# Swapping side chains on a nanobody against a thioredoxin-related protein

The target is a bacterial thioredoxin-related protein.

Target sequence: MRKLILLLVLTLFVASCSRNKESVSSPQIKDITPKSSYNLLIVESESCIYCKQLDKDMRENESLKKALIGIDIHKLLYESNAKVRYKFGKEEGINQEDELVKMLGVNSFPYLIFYDKDGRIILSIPGYIEPKTFACVADYIKDNQYKRKSLQDYLKDKKCA

Starting nanobody, numbered sequentially along the chain: QVQLQESGGGLVQAGGSLRLSCAASGRTSSINVVGWFRQAPGKEREFVATVNLKSGSTVYADFVKGRFTLSRDNAKNMVYLQMNSLKPEDTAVYYCGADVWSILSEYAAQYSYWGQGTQVTVSS

Predicted complex (target, then binder):
Amino acid sequence: MRKLILLLVLTLFVASCSRNKESVSSPQIKDITPKSSYNLLIVESESCIYCKQLDKDMRENESLKKALIGIDIHKLLYESNAKVRYKFGKEEGINQEDELVKMLGVNSFPYLIFYDKDGRIILSIPGYIEPKTFACVADYIKDNQYKRKSLQDYLKDKKCA
Amino acid sequence: QVQLQESGGGLVQAGGSLRLSCAASGRTSSINVVGWFRQAPGKEREFVATVNLKSGSTVYADFVKGRFTLSRDNAKNMVYLQMNSLKPEDTAVYYCGADVWSILSEYAAQYSYWGQGTQVTVSS
């Protein structure tokens, strides 16, 4: 009995070690598939000054940070060849970030894409939005207002712009 | 400031084809997106397909991908929906919508301008 148990343990360890391919150089694939009811993809580029300002606003503006609670936020980098897992409706797979940016038709930065739990595109916003407006947009998304009224009418009614 | 007019609807047998047209007039240079939606009696308006007029990128509803194709003629301010392999469940009033802000959206509330609709009837 003791020798049989030792052989089983050694066999399992050897099998585990042999099957571990050691993907040491492979970074984990970024996953932007919808994980929550509300998801935000921000498409950026390396030299985008307004992308840096948006990132700073999201880190430092307290009202905006509070409004973004409950939204799962991801980024794509226009110049990146890194792999990304995505799902927009039934269109899903793994692609390079730069190819996905092209597939989404994005040609200006920053570019904001809100999507729901099924990967359906709720709203796309080309360009920088200041923290007050951004917080209002976040609330508009989380309150499901996009199902009933346009963003433009909502922002006007709420005096967000 | 933007007017939209749908055309090309009608009665067709199952398996047939129709081409819907959305003609835009007025301040058409300000439009960034055109989408097709449909509404059957007693149902909510349902997303069909949308196109970004600048990039040409498209999104199709899951149920119509592969059967319907969007195309555009920017010189004529036209967007077309080619509908092939039509089924009785495709019977609806088809609307085109347009917007100046949203690039792509599957939600009807994001479209500020609408046509009057065109009836599509697919018989068994």

None of these binders has been made or tested, so every structure and outcome is a prediction.

## Design 1

We begin by swapping glutamate 106 to tyrosine in the binder's CDR3 loop. So here's the deal with this variant: it is predicted to bind better, and it becomes the working design.

Tyr106 gives up a salt bridge to target Arg120, but still rests against that residue and keeps a backbone hydrogen bond with target Ile121. The binder also shifts, letting its Ser57 and Trp101 form new hydrogen bonds, which may outweigh the lost charge pair.

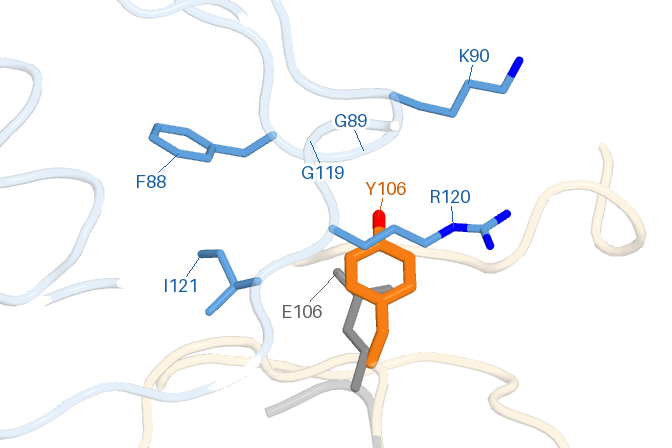
Glutamate 106 to tyrosine near target Lys90, Arg120 and Ile121, with the old side chain gray, the new one orange and target residues blue. The close-ups each come from a single predicted structure, whose polar contacts are dashed; some don't hold up in repeat predictions, and the text doesn't count them.

## Design 2

This design swaps serine 55 to glycine in CDR2 and tyrosine 107 to phenylalanine in CDR3. The predicted bond with the target is weaker than in the working design.

Both swaps remove a hydroxyl. Gly55 loses serine's hydrogen bond to the backbone of target Met103, while Phe107 stays packed but loses the bond to target Asp116. Either loss could be responsible.

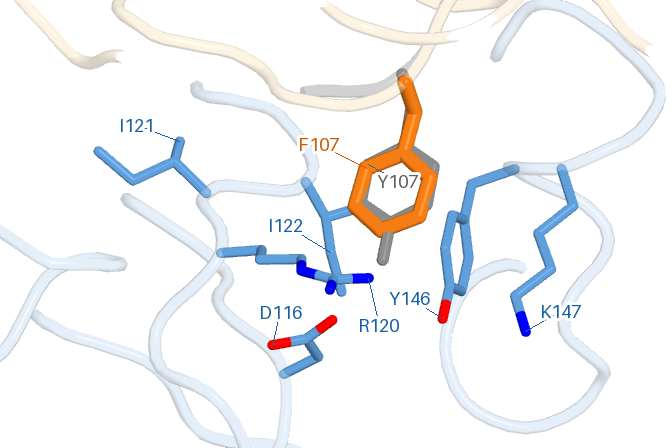
Tyrosine 107 to phenylalanine among target Asp116, Ile122, Tyr146 and Lys147.

## Design 3

Two CDR3 neighbors change: tyrosine 106 to tryptophan and tyrosine 107 to isoleucine. Against the target, this variant is expected to perform far worse than the working design.

No reliable bound structure emerges. Isoleucine cannot reproduce Tyr107's hydrogen bond to target Asp116, and tryptophan may crowd target Arg120, but both explanations are guesses.

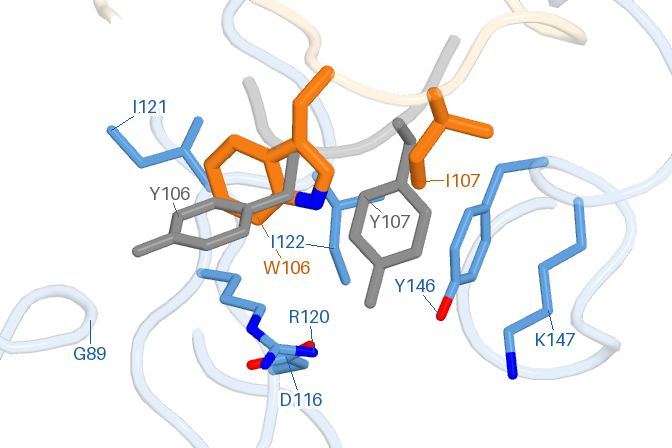
Tyrosine 106 to tryptophan and tyrosine 107 to isoleucine, with target Asp116, Arg120 and Tyr146.

## Design 4

Next come serine 57 to asparagine in CDR2 and tyrosine 106 back to glutamate. Here's the deal: predicted binding improves, and both swaps enter the working design.

Where Ser57 bonded to the backbone of target Met103, Asn57 bonds to target Tyr111 and the backbone of target Leu104, and touches target Gly105. The binder shifts, and its framework Asp62 regains a hydrogen bond to target Lys90's backbone. Only Asn57 now differs from the start, so it accounts for the net gain, perhaps because an amide reaches more partners than a hydroxyl.

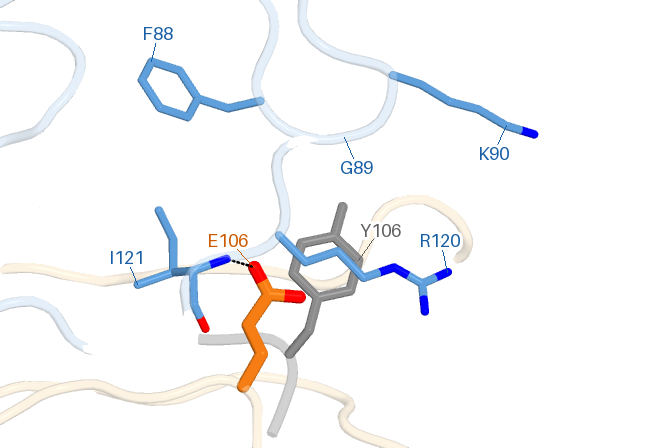
Tyrosine 106 to glutamate beside target Lys90, Arg120 and Ile121.

## Design 5

The swaps are serine 55 to threonine in CDR2 and serine 102 to isoleucine in CDR3. In this variant, the modelled bond is much weaker than in the working design.

Both serines only graze the target. Thr55 now leans on target Gly105, while Ile102 makes little contact. The binder moves, trading some contacts for others, so branched side chains may fit poorly here, though the contacts don't explain so large a drop.

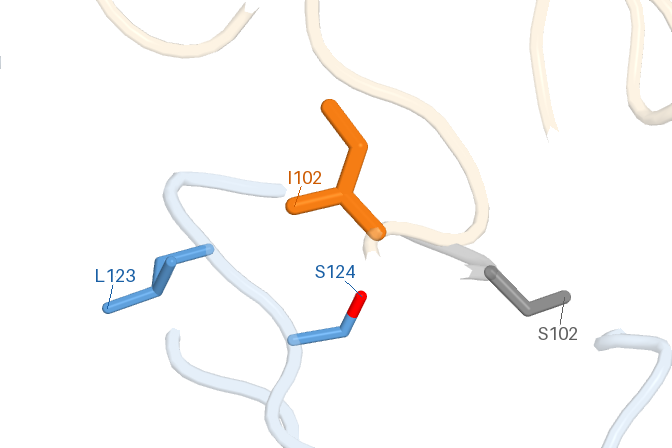
Serine 102 to isoleucine near target Leu123 and Ser124, with the old binder overlaid on the new pose.

## Design 6

Within CDR3, we swap leucine 104 to tyrosine and tyrosine 107 to phenylalanine. The variant is predicted to perform far worse than the working design.

Tyr104 touches target Ile121 but loses the backbone hydrogen bond to target Ser124, and Phe107 again cannot bond to target Asp116. Ring packing seems a poor substitute for these polar links.

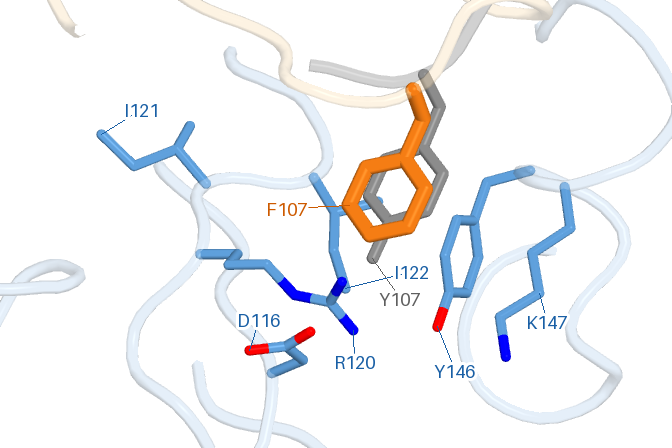
Tyrosine 107 to phenylalanine, with target Asp116, Ile122 and Tyr146.

## Design 7

The only swap here is serine 102 to glycine. The deal with this one is that it is expected to bind worse.

Either residue merely brushes target Ser124 and Pro126, though binder Gln110 loses contact with target Ser150. Glycine may loosen CDR3, but the local contacts offer no clear cause.

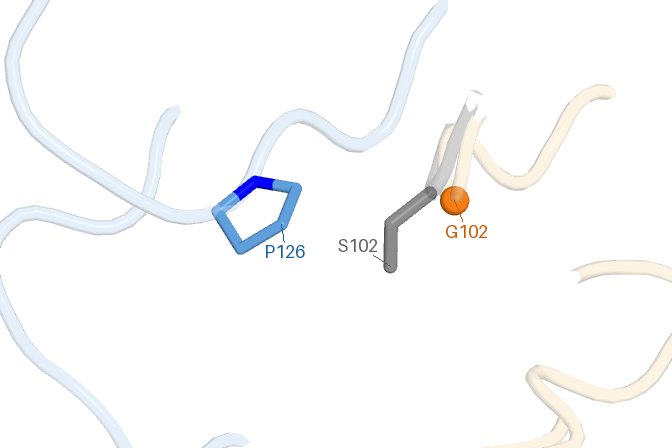
Serine 102 to glycine near target Pro126.

## Design 8

This design swaps isoleucine 103 to leucine and alanine 109 to tyrosine, both in CDR3. Its computed bond with the target is far weaker than the working design's.

The variant cannot be placed with confidence. Previously, Ile103 nestled against target Leu123 and Ile125, while Ala109 lay against target Arg148 and Lys149 and bonded to target Ser150's backbone. Tyrosine may be too bulky for that close approach, although the reshaped residue 103 could also matter.

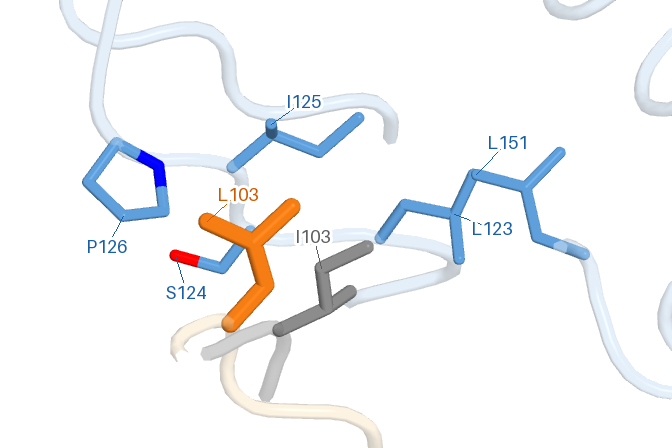
Isoleucine 103 to leucine near target Leu123 and Ile125, with the variant overlaid on the earlier pose.

## Design 9

Now we swap serine 102 to threonine and isoleucine 103 to asparagine. Against the target, predicted performance falls far below the working design's.

Thr102 finds no lasting contact. Asn103 hydrogen-bonds to target Tyr111 but abandons target Leu123 and Ile125, a greasy patch that probably needs a hydrophobic partner.

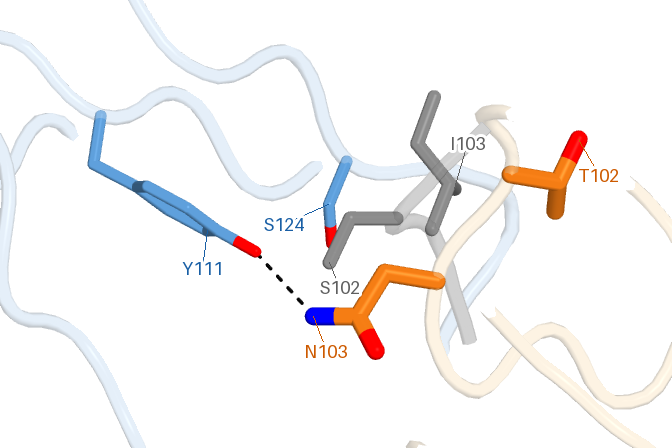
Serine 102 to threonine and isoleucine 103 to asparagine near target Tyr111 and Ser124, with the old binder overlaid on the new pose.

## Design 10

In CDR3, serine 105 goes to aspartate and tyrosine 107 to tryptophan. So here's the deal: this variant is predicted to bind far worse.

It settles into no convincing pose. Ser105 had hydrogen-bonded to the backbone of target Ile122, and charged aspartate cannot act as a donor there. Tryptophan, meanwhile, adds bulk and removes the hydroxyl that reached target Asp116. Either could upset the fit.

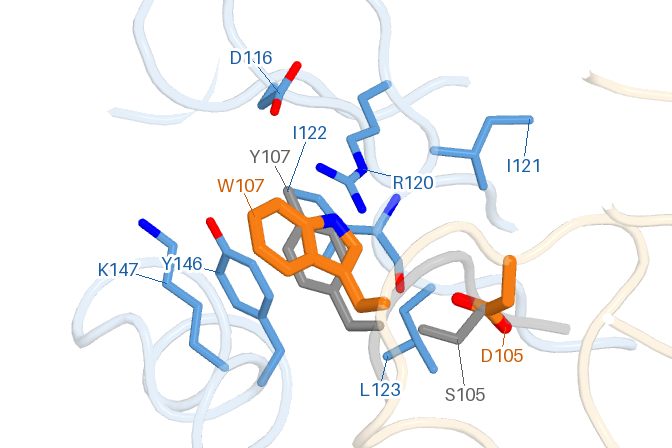
Serine 105 to aspartate and tyrosine 107 to tryptophan, with target Asp116, Ile122 and Tyr146.

## Design 11

This design pairs serine 102 to glycine with serine 112 to aspartate, also in CDR3. The predicted bond is stronger than in the working design, and both swaps carry forward.

Gly102 still only skims the target, and Asp112 just reaches target Ser150, where serine had no stable contact. Elsewhere, binder Glu106 gains a salt bridge to target Arg120, and binder Leu104 settles against target Ser124.

Since Gly102 alone did worse, Asp112 appears to make the difference. Its negative charge may suit the nearby target Lys147, Arg148 and Lys149, though it forms no direct bridge to them.

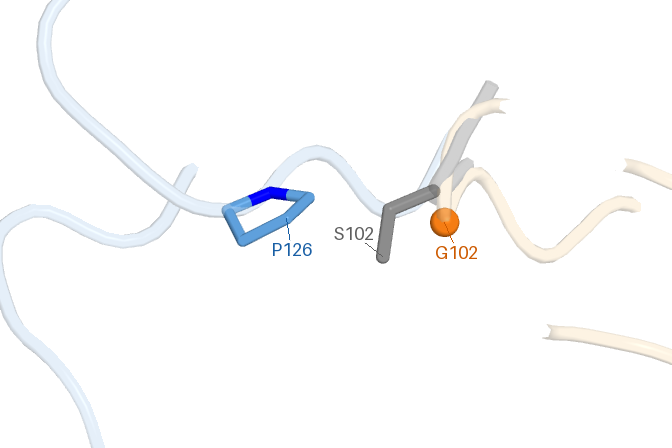
Serine 102 to glycine beside target Pro126.

## Design 12

The CDR3 swaps are alanine 109 to tryptophan and glutamine 110 to leucine. This variant is expected to perform far worse than the working design.

There is no trustworthy pose to inspect. Tryptophan may not fit where alanine hugged target Arg148 through Ser150, and leucine lacks the amide for Gln110's hydrogen bonds to target Gln152 and the backbone of target Leu151.

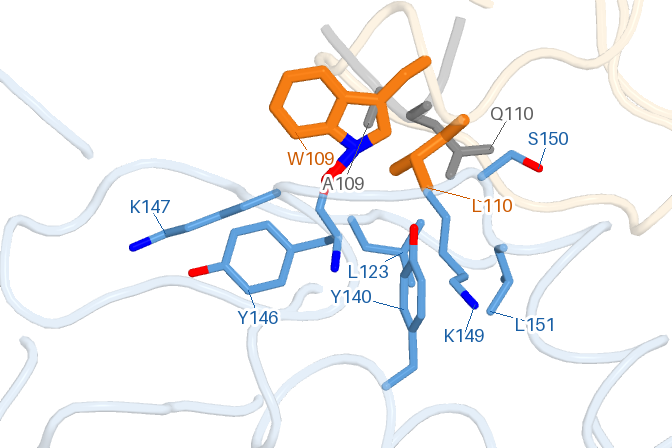
Alanine 109 to tryptophan and glutamine 110 to leucine, with target Lys149, Ser150 and Leu151.

## Design 13

Here we swap glutamate 106 to valine. The deal this time is weaker predicted binding.

Val106 sits against target Ile121 and Ile122, but the salt bridge to target Arg120 disappears and the backbone bond moves from target Ile121 to Ile122. Binder Asp62 also loses its bond to target Lys90. Tyrosine managed without the charge, so the altered backbone pairing may matter more.

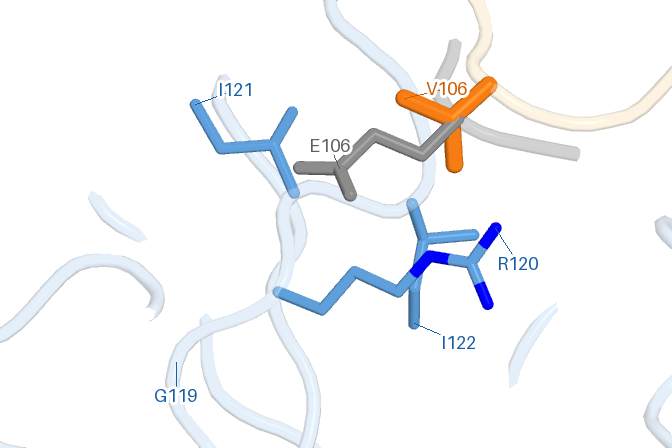
Glutamate 106 to valine beside target Arg120, Ile121 and Ile122.

## Design 14

This design swaps the binder's leucine 104 to valine. The modelled bond with the target is much weaker than in the working design.

Leucine lay against target Ser124 and shared a backbone hydrogen bond with it. Valine loses both and scarcely reaches target Ile121. Tyrosine lost that bond too, suggesting that leucine's shape holds the backbone in place.

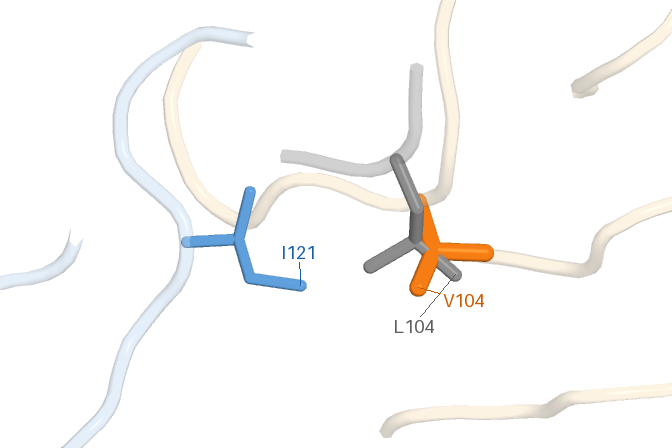
Leucine 104 to valine near target Ile121, with the old binder overlaid on the new pose.

## Design 15

We combine tryptophan 101 to tyrosine with glutamate 106 to valine in CDR3. Against the target, the variant is predicted to perform worse than the working design.

Tyr101 preserves tryptophan's contact with target Gln152. The other changes repeat those seen with Val106 alone, including the lost salt bridge and displaced backbone bond, so valine is the likelier cause.

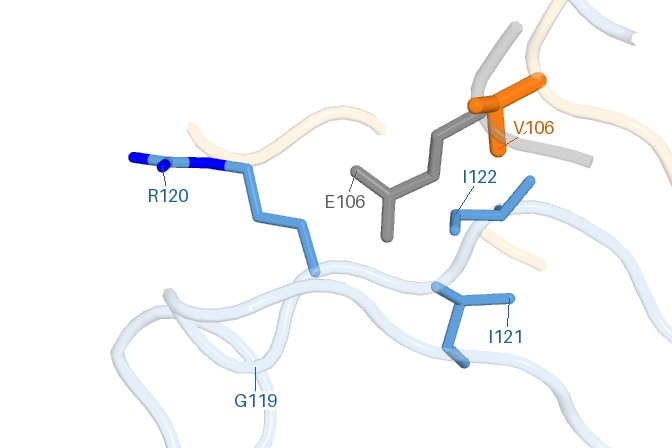
Glutamate 106 to valine, with target Gly119 through Ile122.

## What this target wants

The best overall is design 11, which has a confidently modelled interface and is predicted to bind far better than the start. It carries serine 57 to asparagine, serine 102 to glycine and serine 112 to aspartate.

Final sequence: QVQLQESGGGLVQAGGSLRLSCAASGRTSSINVVGWFRQAPGKEREFVATVNLKSGNTVYADFVKGRFTLSRDNAKNMVYLQMNSLKPEDTAVYYCGADVWGILSEYAAQYDYWGQGTQVTVSS

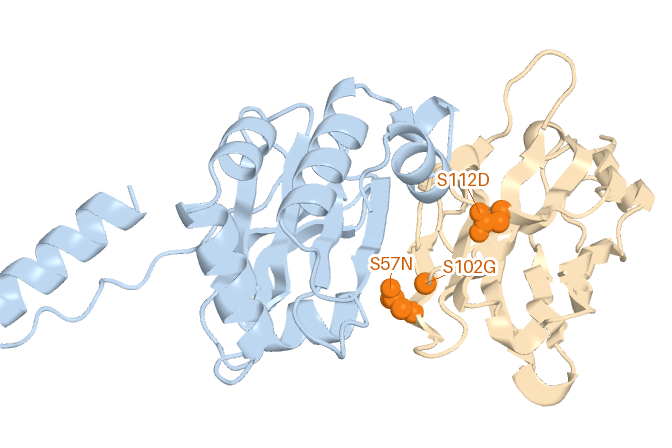
The final complex, with the target pale blue, the binder pale orange and side chains that differ from the start as orange spheres.

The predictions favor a CDR3 that hydrogen-bonds along the target's backbone from Ile121 to Ser124. On the binder, that means hydrophobic Ile103, leucine at 104, small polar Ser105, and a residue at 106 that stays paired with target Ile121, as glutamate and tyrosine do.

They also favor binder Tyr107 with its hydroxyl on target Asp116, a small residue at 109 and an amide at 110, though the evidence for these, as for 103 and 105, comes from paired swaps. Around this core, asparagine at 57 and aspartate at 112 (tried only with Gly102) are expected to help.

The predictions argue against valine at 104 or 106, glycine at 102 on its own, and combinations that put branched residues at 102, large rings at 109 or a replacement for tyrosine at 107.